Biochemist: The target is an SRPBCC domain-containing protein from Actinomycetes.

Target sequence: MTSTTSTKTEDFTAVLNLTAGPATVAALFTSAAGVSRWWGPTEGDAAVGGTLVTSFGDHGVNTMRVLEAGPTRVVWESIASDLNDDGSAIRSTPTGHAQEWLGTTMEFDIVPAGTGTELRFRHAGLTPQLACWDDCFAAWTYFMASIQSVAETGTGTPFAA

Starting minibinder: DDQAEIIEAILDKAEEAYESKDDKSAKFFAGMLEHLLQLYEKNPTDPNAEEKVEEAREFLKKIQQ

Modelled complex:
């Protein structure tokens, strides 16, 4: 049972009702291997202060700094997904769309619900005003289903080239 | 009913990218669509999805030629 909502002025949100217990659900967000099970090939350090990089082939990468990482809440901040030739972080793209996530946060609240879990997701700063909104909304809806599938069946649908 | 809506949303994005010749986005969304179809075939929970599943199958067949 998956619910996604947004208004024209509010962040993308989703609420998933999962049969898996909270520790099983939290494991999906607290290691690179866990994230790889539902989102895409992910490398890096999922501890607070660490950096995670999730790859989507030729479509690009998402690079995240871990702000919170615990049994009931995980928060990632989107940071530069690439570097300029001089080693500095790209703060915005020449095309205007690739880095609209910069400075936004992906927030996962993992709430026990009986023997299962209510997962509450918010992408703070991802709103309908962003040029990527339609594509990002569709992609997040897909990956929320991937989370539900891995939590319920053990098999998700992460990106795979 | 979630399967029909998500399959339609991803199919629409894949078709849009393909028609605009955005090869990177087209591959991205087409891969997602393939996974959705695999999931549907193993666990068809939405009786309203069958039409969109057939549309998605025809699209994927077309772009693989």
């Amino acid at each position: 049972m998956t619910s996604t909502t947004s208004t024209k002025t509010e962040d993308f949100t989703a609420v998933l009702n999962l049969t898996a217990g909270p520790a099983t659900v939290a494991a999906l967000f607290t290691s690179a291997a866990g994230v790889s099970r539902w989102w895409g090939p992910t490398e890096g350090d999922a501890a607070v202060g660490g950096t995670l990089v999730t790859s989507f082939g030729d479509h690009g990468v998402n690079t995240m700094r871990v702000l919170e990482a615990g049994p009931t809440r995980v928060v990632w901040e989107s940071i530069a997904s690439d570097l300029n030739d001089d080693g500095s972080a790209i703060r915005s793209t020449p095309t205007g769309h690739a880095q609209e996530w910069l400075g936004t946060t992906m927030e996962f609240d993992i709430v026990p619900a009986g023997t299962g879990t209510e997962l509450r997701f918010r992408h703070a700063g991802l709103t309908p005003q962003l040029a990527c909104w339609d594509d990002c909304f569709a992609a997040w809806t897909y990956f929320m289903a991937s989370i539900q599938s891995v939590a319920e069946t053990g098999t998700g649908t992460p990106f795979a080239a | 009913d979630d399967q029909a809506e998500i399959i339609e949303a991803i199919l629409d994005k894949a078709e849009e990218a393909y028609e605009s010749k955005d090869d990177k986005s087209a591959k991205f969304f087409a891969g997602m669509l393939e996974h959705l179809l695999q999931l549907y075939e193993k666990n068809p929970t939405d009786p309203n999805a069958e039409e969109k599943v057939e549309e998605a199958r025809e699209f994927l067949k077309k772009i693989q030629q």

Structural biologist: All structures and effects on binding here are computed predictions, not measurements.

Biochemist: Does M32F+L39I reduce binding to the target?

Structural biologist: Yes, predicted binding falls sharply. In the starting design, our parent, Met32 on helix 2 rests against the target's Ala139, Tyr142 and Phe143, while binder Leu39 grazes target Ser149. In the variant the binder shifts, and neither new side chain finds a stable contact. The two replacements come together, so neither can be blamed alone.

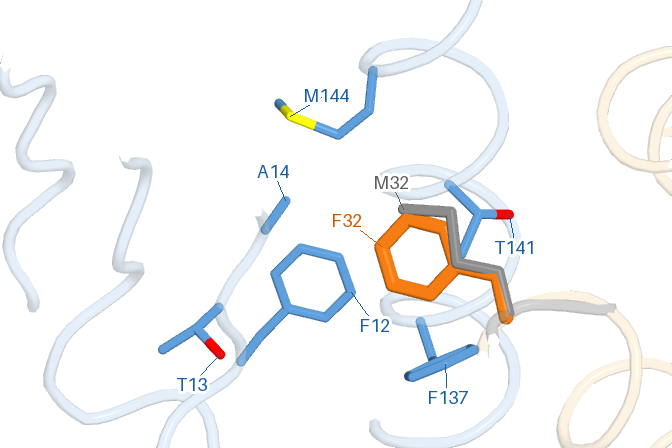
M32F with the old binder overlaid on the new pose, showing the old side chain in gray, the new in orange, and target residues including Phe137, Thr141 and Met144 in blue. Here and below, any dashes link polar atoms that lie close in one sampled model; the text goes by what most predictions agree on, which may be fewer bonds.

Biochemist: Can I order I10M+F28L without worrying about losing binding?

Structural biologist: No, binding is predicted to drop. On binder helix 1, Met10 keeps isoleucine's contacts with target Ala138 and Tyr142. On helix 2, Phe28 meets the target's Phe56, His59 and Phe159, but leucine reaches only the last two. A flat ring may suit that aromatic cluster better than a smaller, branched side chain.

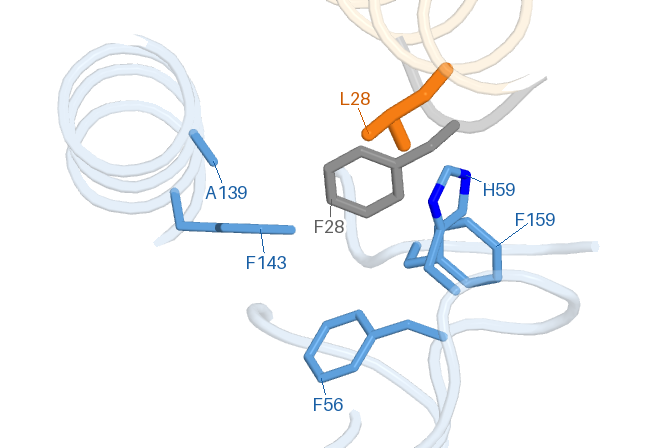
F28L with target Phe56, His59, Phe143 and Phe159.

Biochemist: How would K13F+F28Y change the binder's engagement with the target?

Structural biologist: It greatly weakens predicted engagement, and the binder cannot be placed reliably. In the parent, Lys13 on helix 1 lies against target Asp135 and Ala138, forming a salt bridge with the aspartate. Phenylalanine cannot supply that charge, and Tyr28 would bring a hydroxyl into the target's aromatic cluster. Either could be costly.

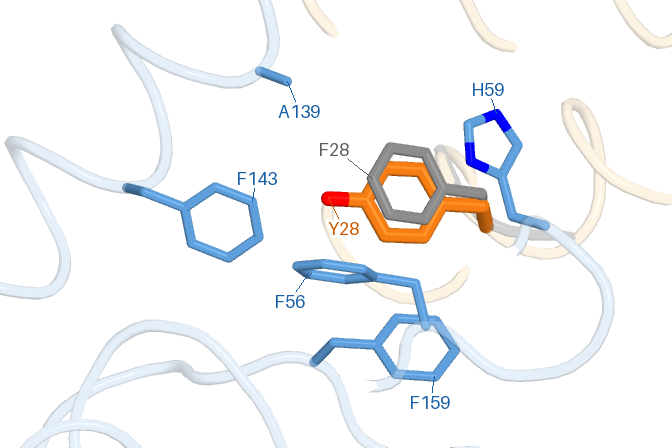
F28Y overlaid on the parent's pose, with target Phe56, His59 and Phe159.

Biochemist: Should I expect F29R+L39V to boost binding?

Structural biologist: No, expect a decline. Phe29 on binder helix 2 leans on target Asp135, and arginine turns that contact into a salt bridge. But the binder sits differently, and its Val39 loses leucine's light touch on target Ser149. An attractive new charge pair does not guarantee a better interface overall.

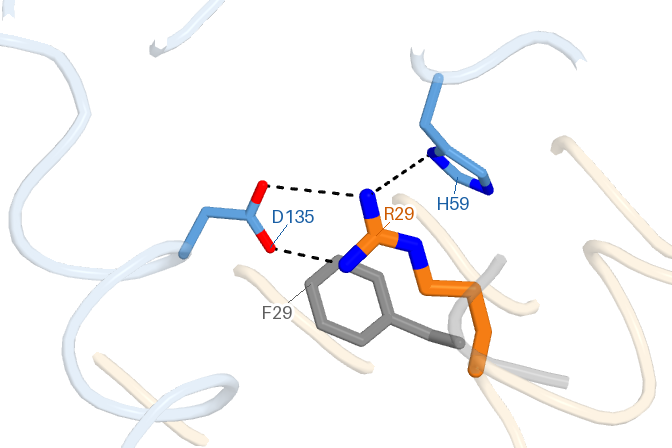
F29R with target His59 and Asp135.

Biochemist: Does F28Q+F29D reduce binding?

Structural biologist: Yes, the predicted loss is large, with no dependable bound arrangement. Two neighboring binder rings give way to polar groups. Gln28 probably fits the target's aromatic cluster poorly, and Asp29 would put a negative charge beside target Asp135, though both explanations are inferred from the parent's structure.

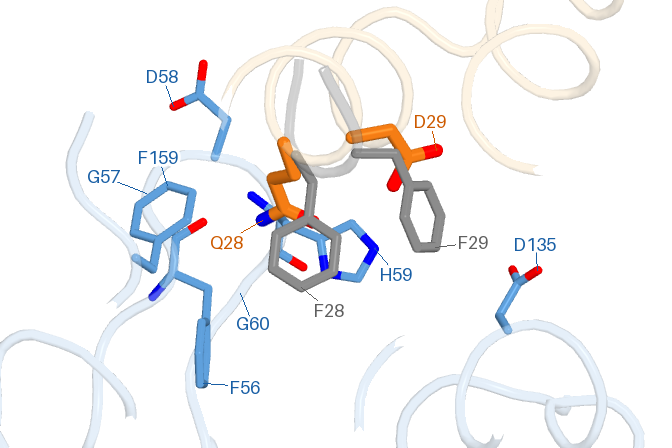
F28Q+F29D overlaid on the parent's pose, with target Phe56, His59, Asp135 and Phe159.

Biochemist: Can I order K13I+K24Y without risking binding?

Structural biologist: No, binding is expected to fall steeply. Lys24 on binder helix 2 touches target Asp58. Tyrosine there contacts the target's Asp58, His59 and Arg91 and hydrogen bonds to the backbone of the first two. Binder Ile13 lies against target Asp134, Asp135 and Ala138, but the salt bridge is gone. The added contacts may not make up for that lost charge pair.

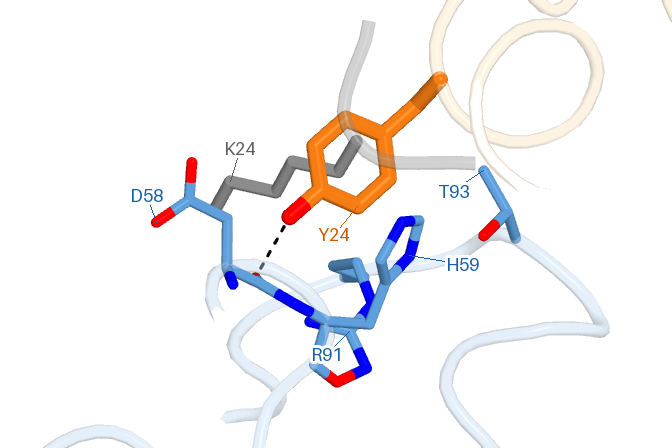
K24Y with target Asp58, His59, Arg91 and Thr93.

Biochemist: How would D2S+K13Y change engagement?

Structural biologist: Modelled engagement becomes much weaker. Binder position 2, in the opening loop, has no lasting target contact either way. Tyr13 rests on target Asp134 and Ala138 but gives up the bridge to Asp135. Elsewhere, binder Phe29 gains target Ala138, while binder Phe28 loses target Phe56. With position 2 making no contact, the missing lysine is the likelier cause.

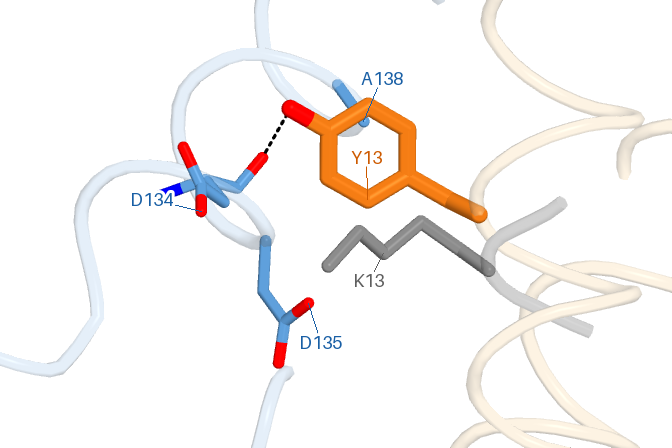
K13Y with target Asp134, Asp135 and Ala138.

Biochemist: Should I expect I6T+M32V to boost binding?

Structural biologist: No, expect a large decline, with the binder's placement uncertain. The parent's Ile6, on helix 1, brushes target Thr141, Tyr142 and Ala145, and threonine makes it smaller and more polar. Binder Val32 is shorter than methionine and less favorable in a helix, so it may fail to fill the space by target Ala139, Tyr142 and Phe143.

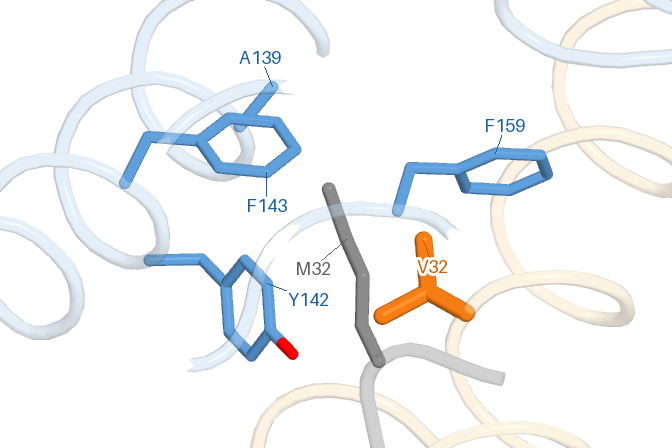
M32V with target Ala139, Tyr142, Phe143 and Phe159.

Biochemist: Does I10K+F28S reduce binding?

Structural biologist: Yes, severely in the prediction, which yields no trustworthy pose. Binder Lys10 would bring a charge to where isoleucine covers target Ala138 and Tyr142, and Ser28 removes the ring facing the target's aromatic cluster. Both plausibly erode the nonpolar center of the interface.

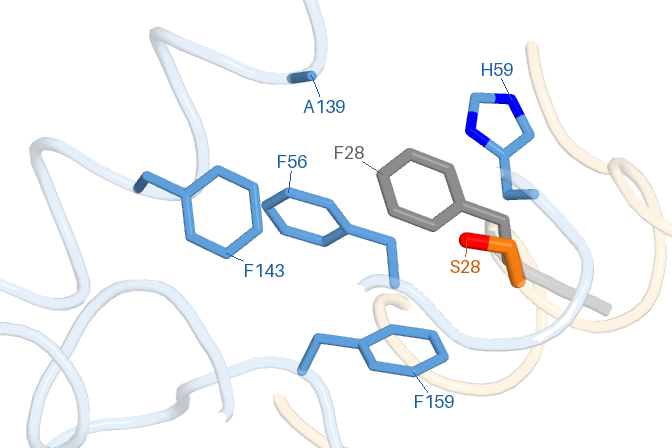
F28S overlaid on the parent's pose, with target Phe56, His59 and Phe159.

Biochemist: Can I order M32F+N43H without worrying about losing binding?

Structural biologist: Yes, binding is predicted to improve, and this variant becomes the parent. Binder Phe32 keeps methionine's target partners, Ala139, Tyr142 and Phe143, now setting a ring against two aromatic residues. In the loop after helix 2, His43 reaches target Thr153, where asparagine had no regular partner. Binder Phe29, His35 and Leu39 also pick up target Ala138, Ala160 and Thr155, respectively, although binder Phe28 loses target Phe56. Since M32F fares badly alongside L39I, its companion replacement seems to matter.

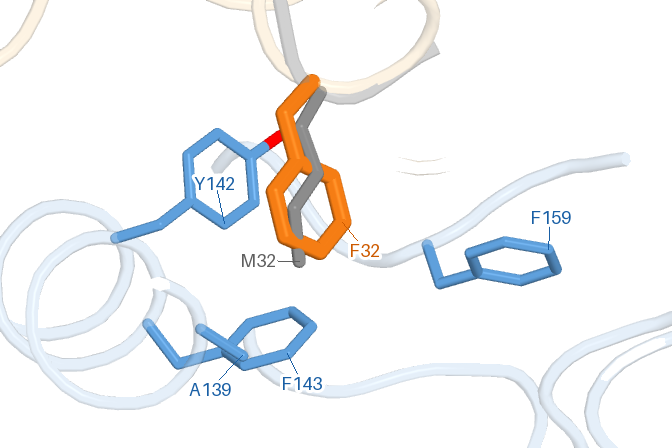
M32F with target Ala139, Tyr142, Phe143 and Phe159.

Biochemist: How would D1L+H35N change engagement?

Structural biologist: It strengthens predicted engagement, so both replacements join the parent. Binder Asp1 has no settled contact, whereas leucine lays a nonpolar side chain on target Thr141 and Ala145, and its backbone hydrogen bonds to target Gln148. On binder helix 2, Asn35 preserves histidine's hydrogen bonds to target Tyr142 and the Pro158 backbone. It still touches target Thr157 but lets go of Phe159 and Ala160. The new anchor at the binder's tip is a plausible source of the gain, though neither replacement appears alone.

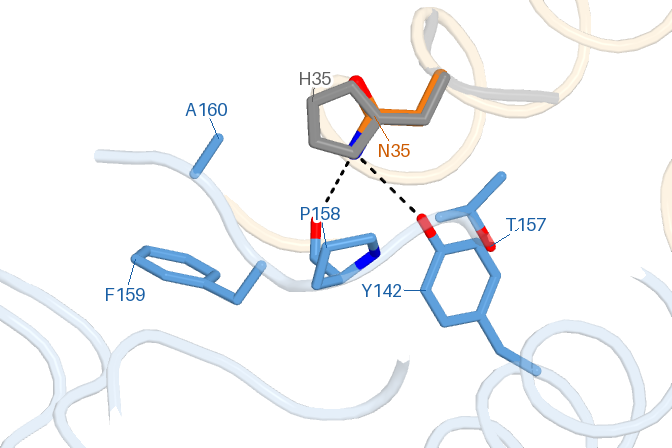
H35N with target Tyr142, Thr157, Pro158, Phe159 and Ala160.

Biochemist: Should I expect K24E+L39K to boost binding?

Structural biologist: No, expect a decline. The parent's Lys24 hydrogen bonds to the backbone of target Asp58 and touches His59, but sits near the target's positive Arg91. Glutamate removes that repulsion yet only skims all three. Binder Lys39 trades leucine's contacts with target Thr155 and Thr157 for Ser149, and binder His43 loses a hydrogen bond to Thr155. Those lost contacts probably outweigh any charge benefit.

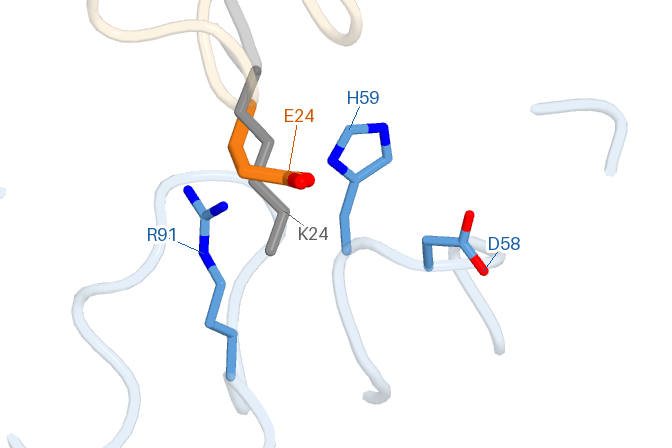
K24E with target Asp58, His59 and Arg91.

Biochemist: Does F32I+H43T reduce binding?

Structural biologist: Yes, computed binding falls a long way. Binder Ile32 retains target Tyr142 but misses Ala139 and Phe143, suggesting that being hydrophobic is insufficient without reach. Binder Thr43 loses histidine's hold on target Thr153 and Thr155. The changes extend to the binder's other end, where Leu1 loses its hydrogen bond and Ile6 comes away from target Tyr142 and Ala145.

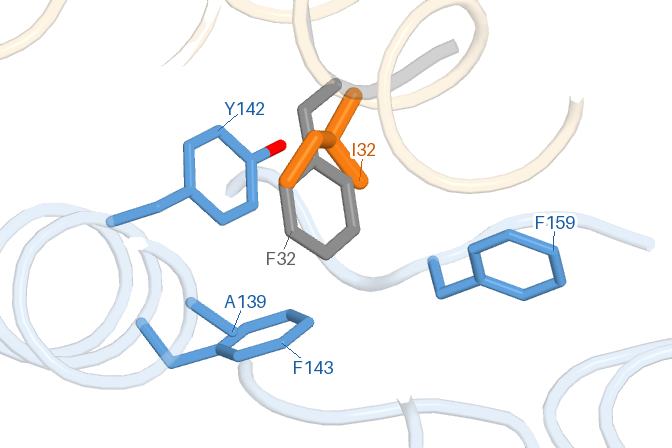
F32I with target Ala139, Tyr142, Phe143 and Phe159.

Biochemist: Can I order K13A+K42F without risking binding?

Structural biologist: No, a drop is predicted. Binder Ala13 cannot bridge to target Asp135 and scarcely reaches Ala138. Lys42, at the end of binder helix 2, only grazes target Thr155, and phenylalanine finds no consistent partner there. Binder Asn35 also loses its hydrogen bond to the target's Pro158 backbone. This again suggests that the Lys13 salt bridge is worth keeping.

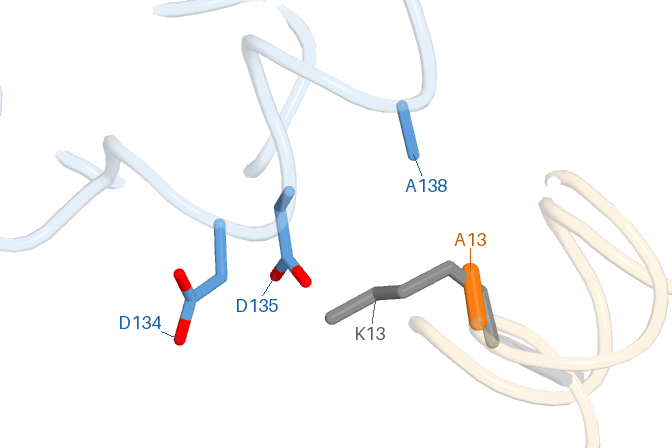
K13A with target Asp134, Asp135 and Ala138.

Biochemist: How would I6V+I10Y change engagement?

Structural biologist: It weakens predicted engagement drastically, leaving no reliable complex to inspect. The parent's two isoleucines together cover the target helix at Ala138, Thr141, Tyr142 and Ala145. Valine may leave a gap while the bulkier tyrosine crowds that close fit, but there are no new contacts to confirm this.

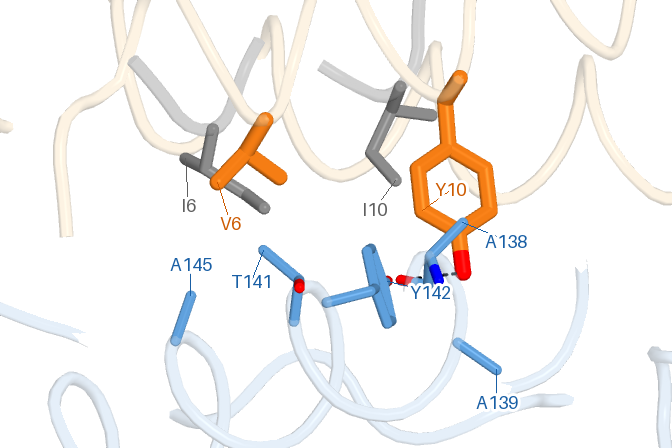
I6V+I10Y with target Ala138, Thr141, Tyr142 and Ala145.

Biochemist: Should I expect K24N+N35M to boost binding?

Structural biologist: No, expect about the same binding, so the parent stays. Binder Asn24 loses the hydrogen bond to target Asp58, while binder Lys27 gains a salt bridge with that residue. Met35 gives up both of asparagine's hydrogen bonds but lies against target Thr157 and Ala160, and binder Ile10 loses target Ala138. Gains may offset losses, which suggests these hydrogen bonds are replaceable.

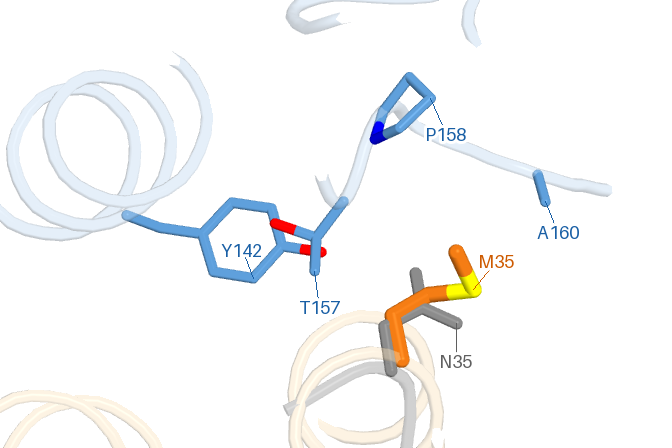
N35M with target Tyr142, Thr157, Pro158 and Ala160.

Biochemist: Does F28M+F32Q reduce binding?

Structural biologist: Yes, a large reduction is predicted. The parent's Phe28 touches target His59, Pro94, Thr95 and Phe159, and methionine keeps only His59 and Phe159. Binder Gln32 holds target Tyr142 but loses Ala139 and Phe143. Flexible chains probably cover these surfaces less well than rings, especially when one ends in a polar amide.

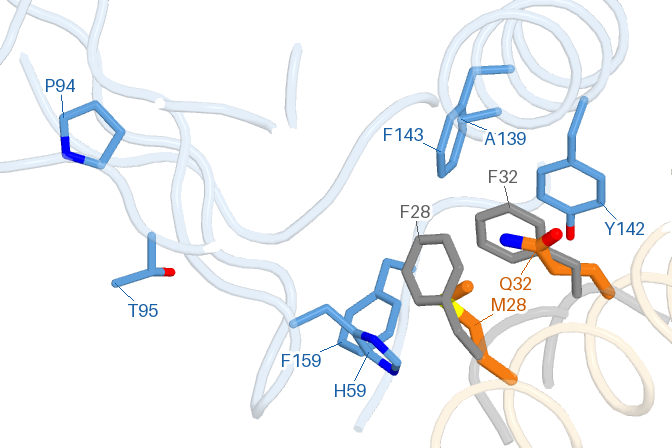
F28M+F32Q with target His59, Pro94, Thr95, Ala139, Tyr142, Phe143 and Phe159.

Biochemist: Which design comes out best overall?

Structural biologist: The one carrying D1L+M32F+H35N+N43H. It is predicted to bind far better than the start, and its interface is modelled with confidence.

Its sequence: LDQAEIIEAILDKAEEAYESKDDKSAKFFAGFLENLLQLYEKHPTDPNAEEKVEEAREFLKKIQQ

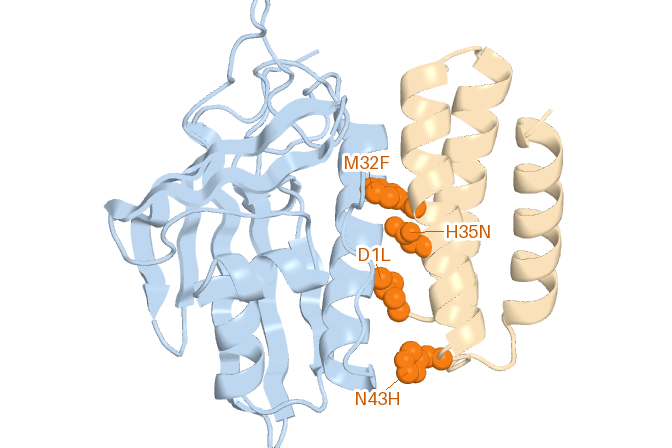
The whole final complex, with the target pale blue, the binder pale orange, and the side chains changed by D1L+M32F+H35N+N43H as orange spheres.

Biochemist: What does this target want from a binder?

Structural biologist: The predictions favor a hydrophobic face built around the target's Tyr142, supplied by binder Ile6, Ile10, Leu36 and a large nonpolar residue at 32, phenylalanine in the best design. Beside it, they favor binder Phe28 against target His59 and Phe159, binder Phe29 against target Asp135 and Ala138, and a positive lysine at 13 to pair with Asp135.

At the edges, they favor binder Leu1 on target Thr141 and Ala145, with binder Leu39 and His43 along the target's Thr153, Thr155 and Thr157. Binder positions 24 and 35 look more tolerant, accepting asparagine and methionine together.

The predictions argue against removing the binder's charge at 13, putting small or polar residues at 28 or 32, disturbing the isoleucines at 6 and 10, or replacing Leu39. Because every variant pairs two replacements, each of these single-position preferences remains an inference.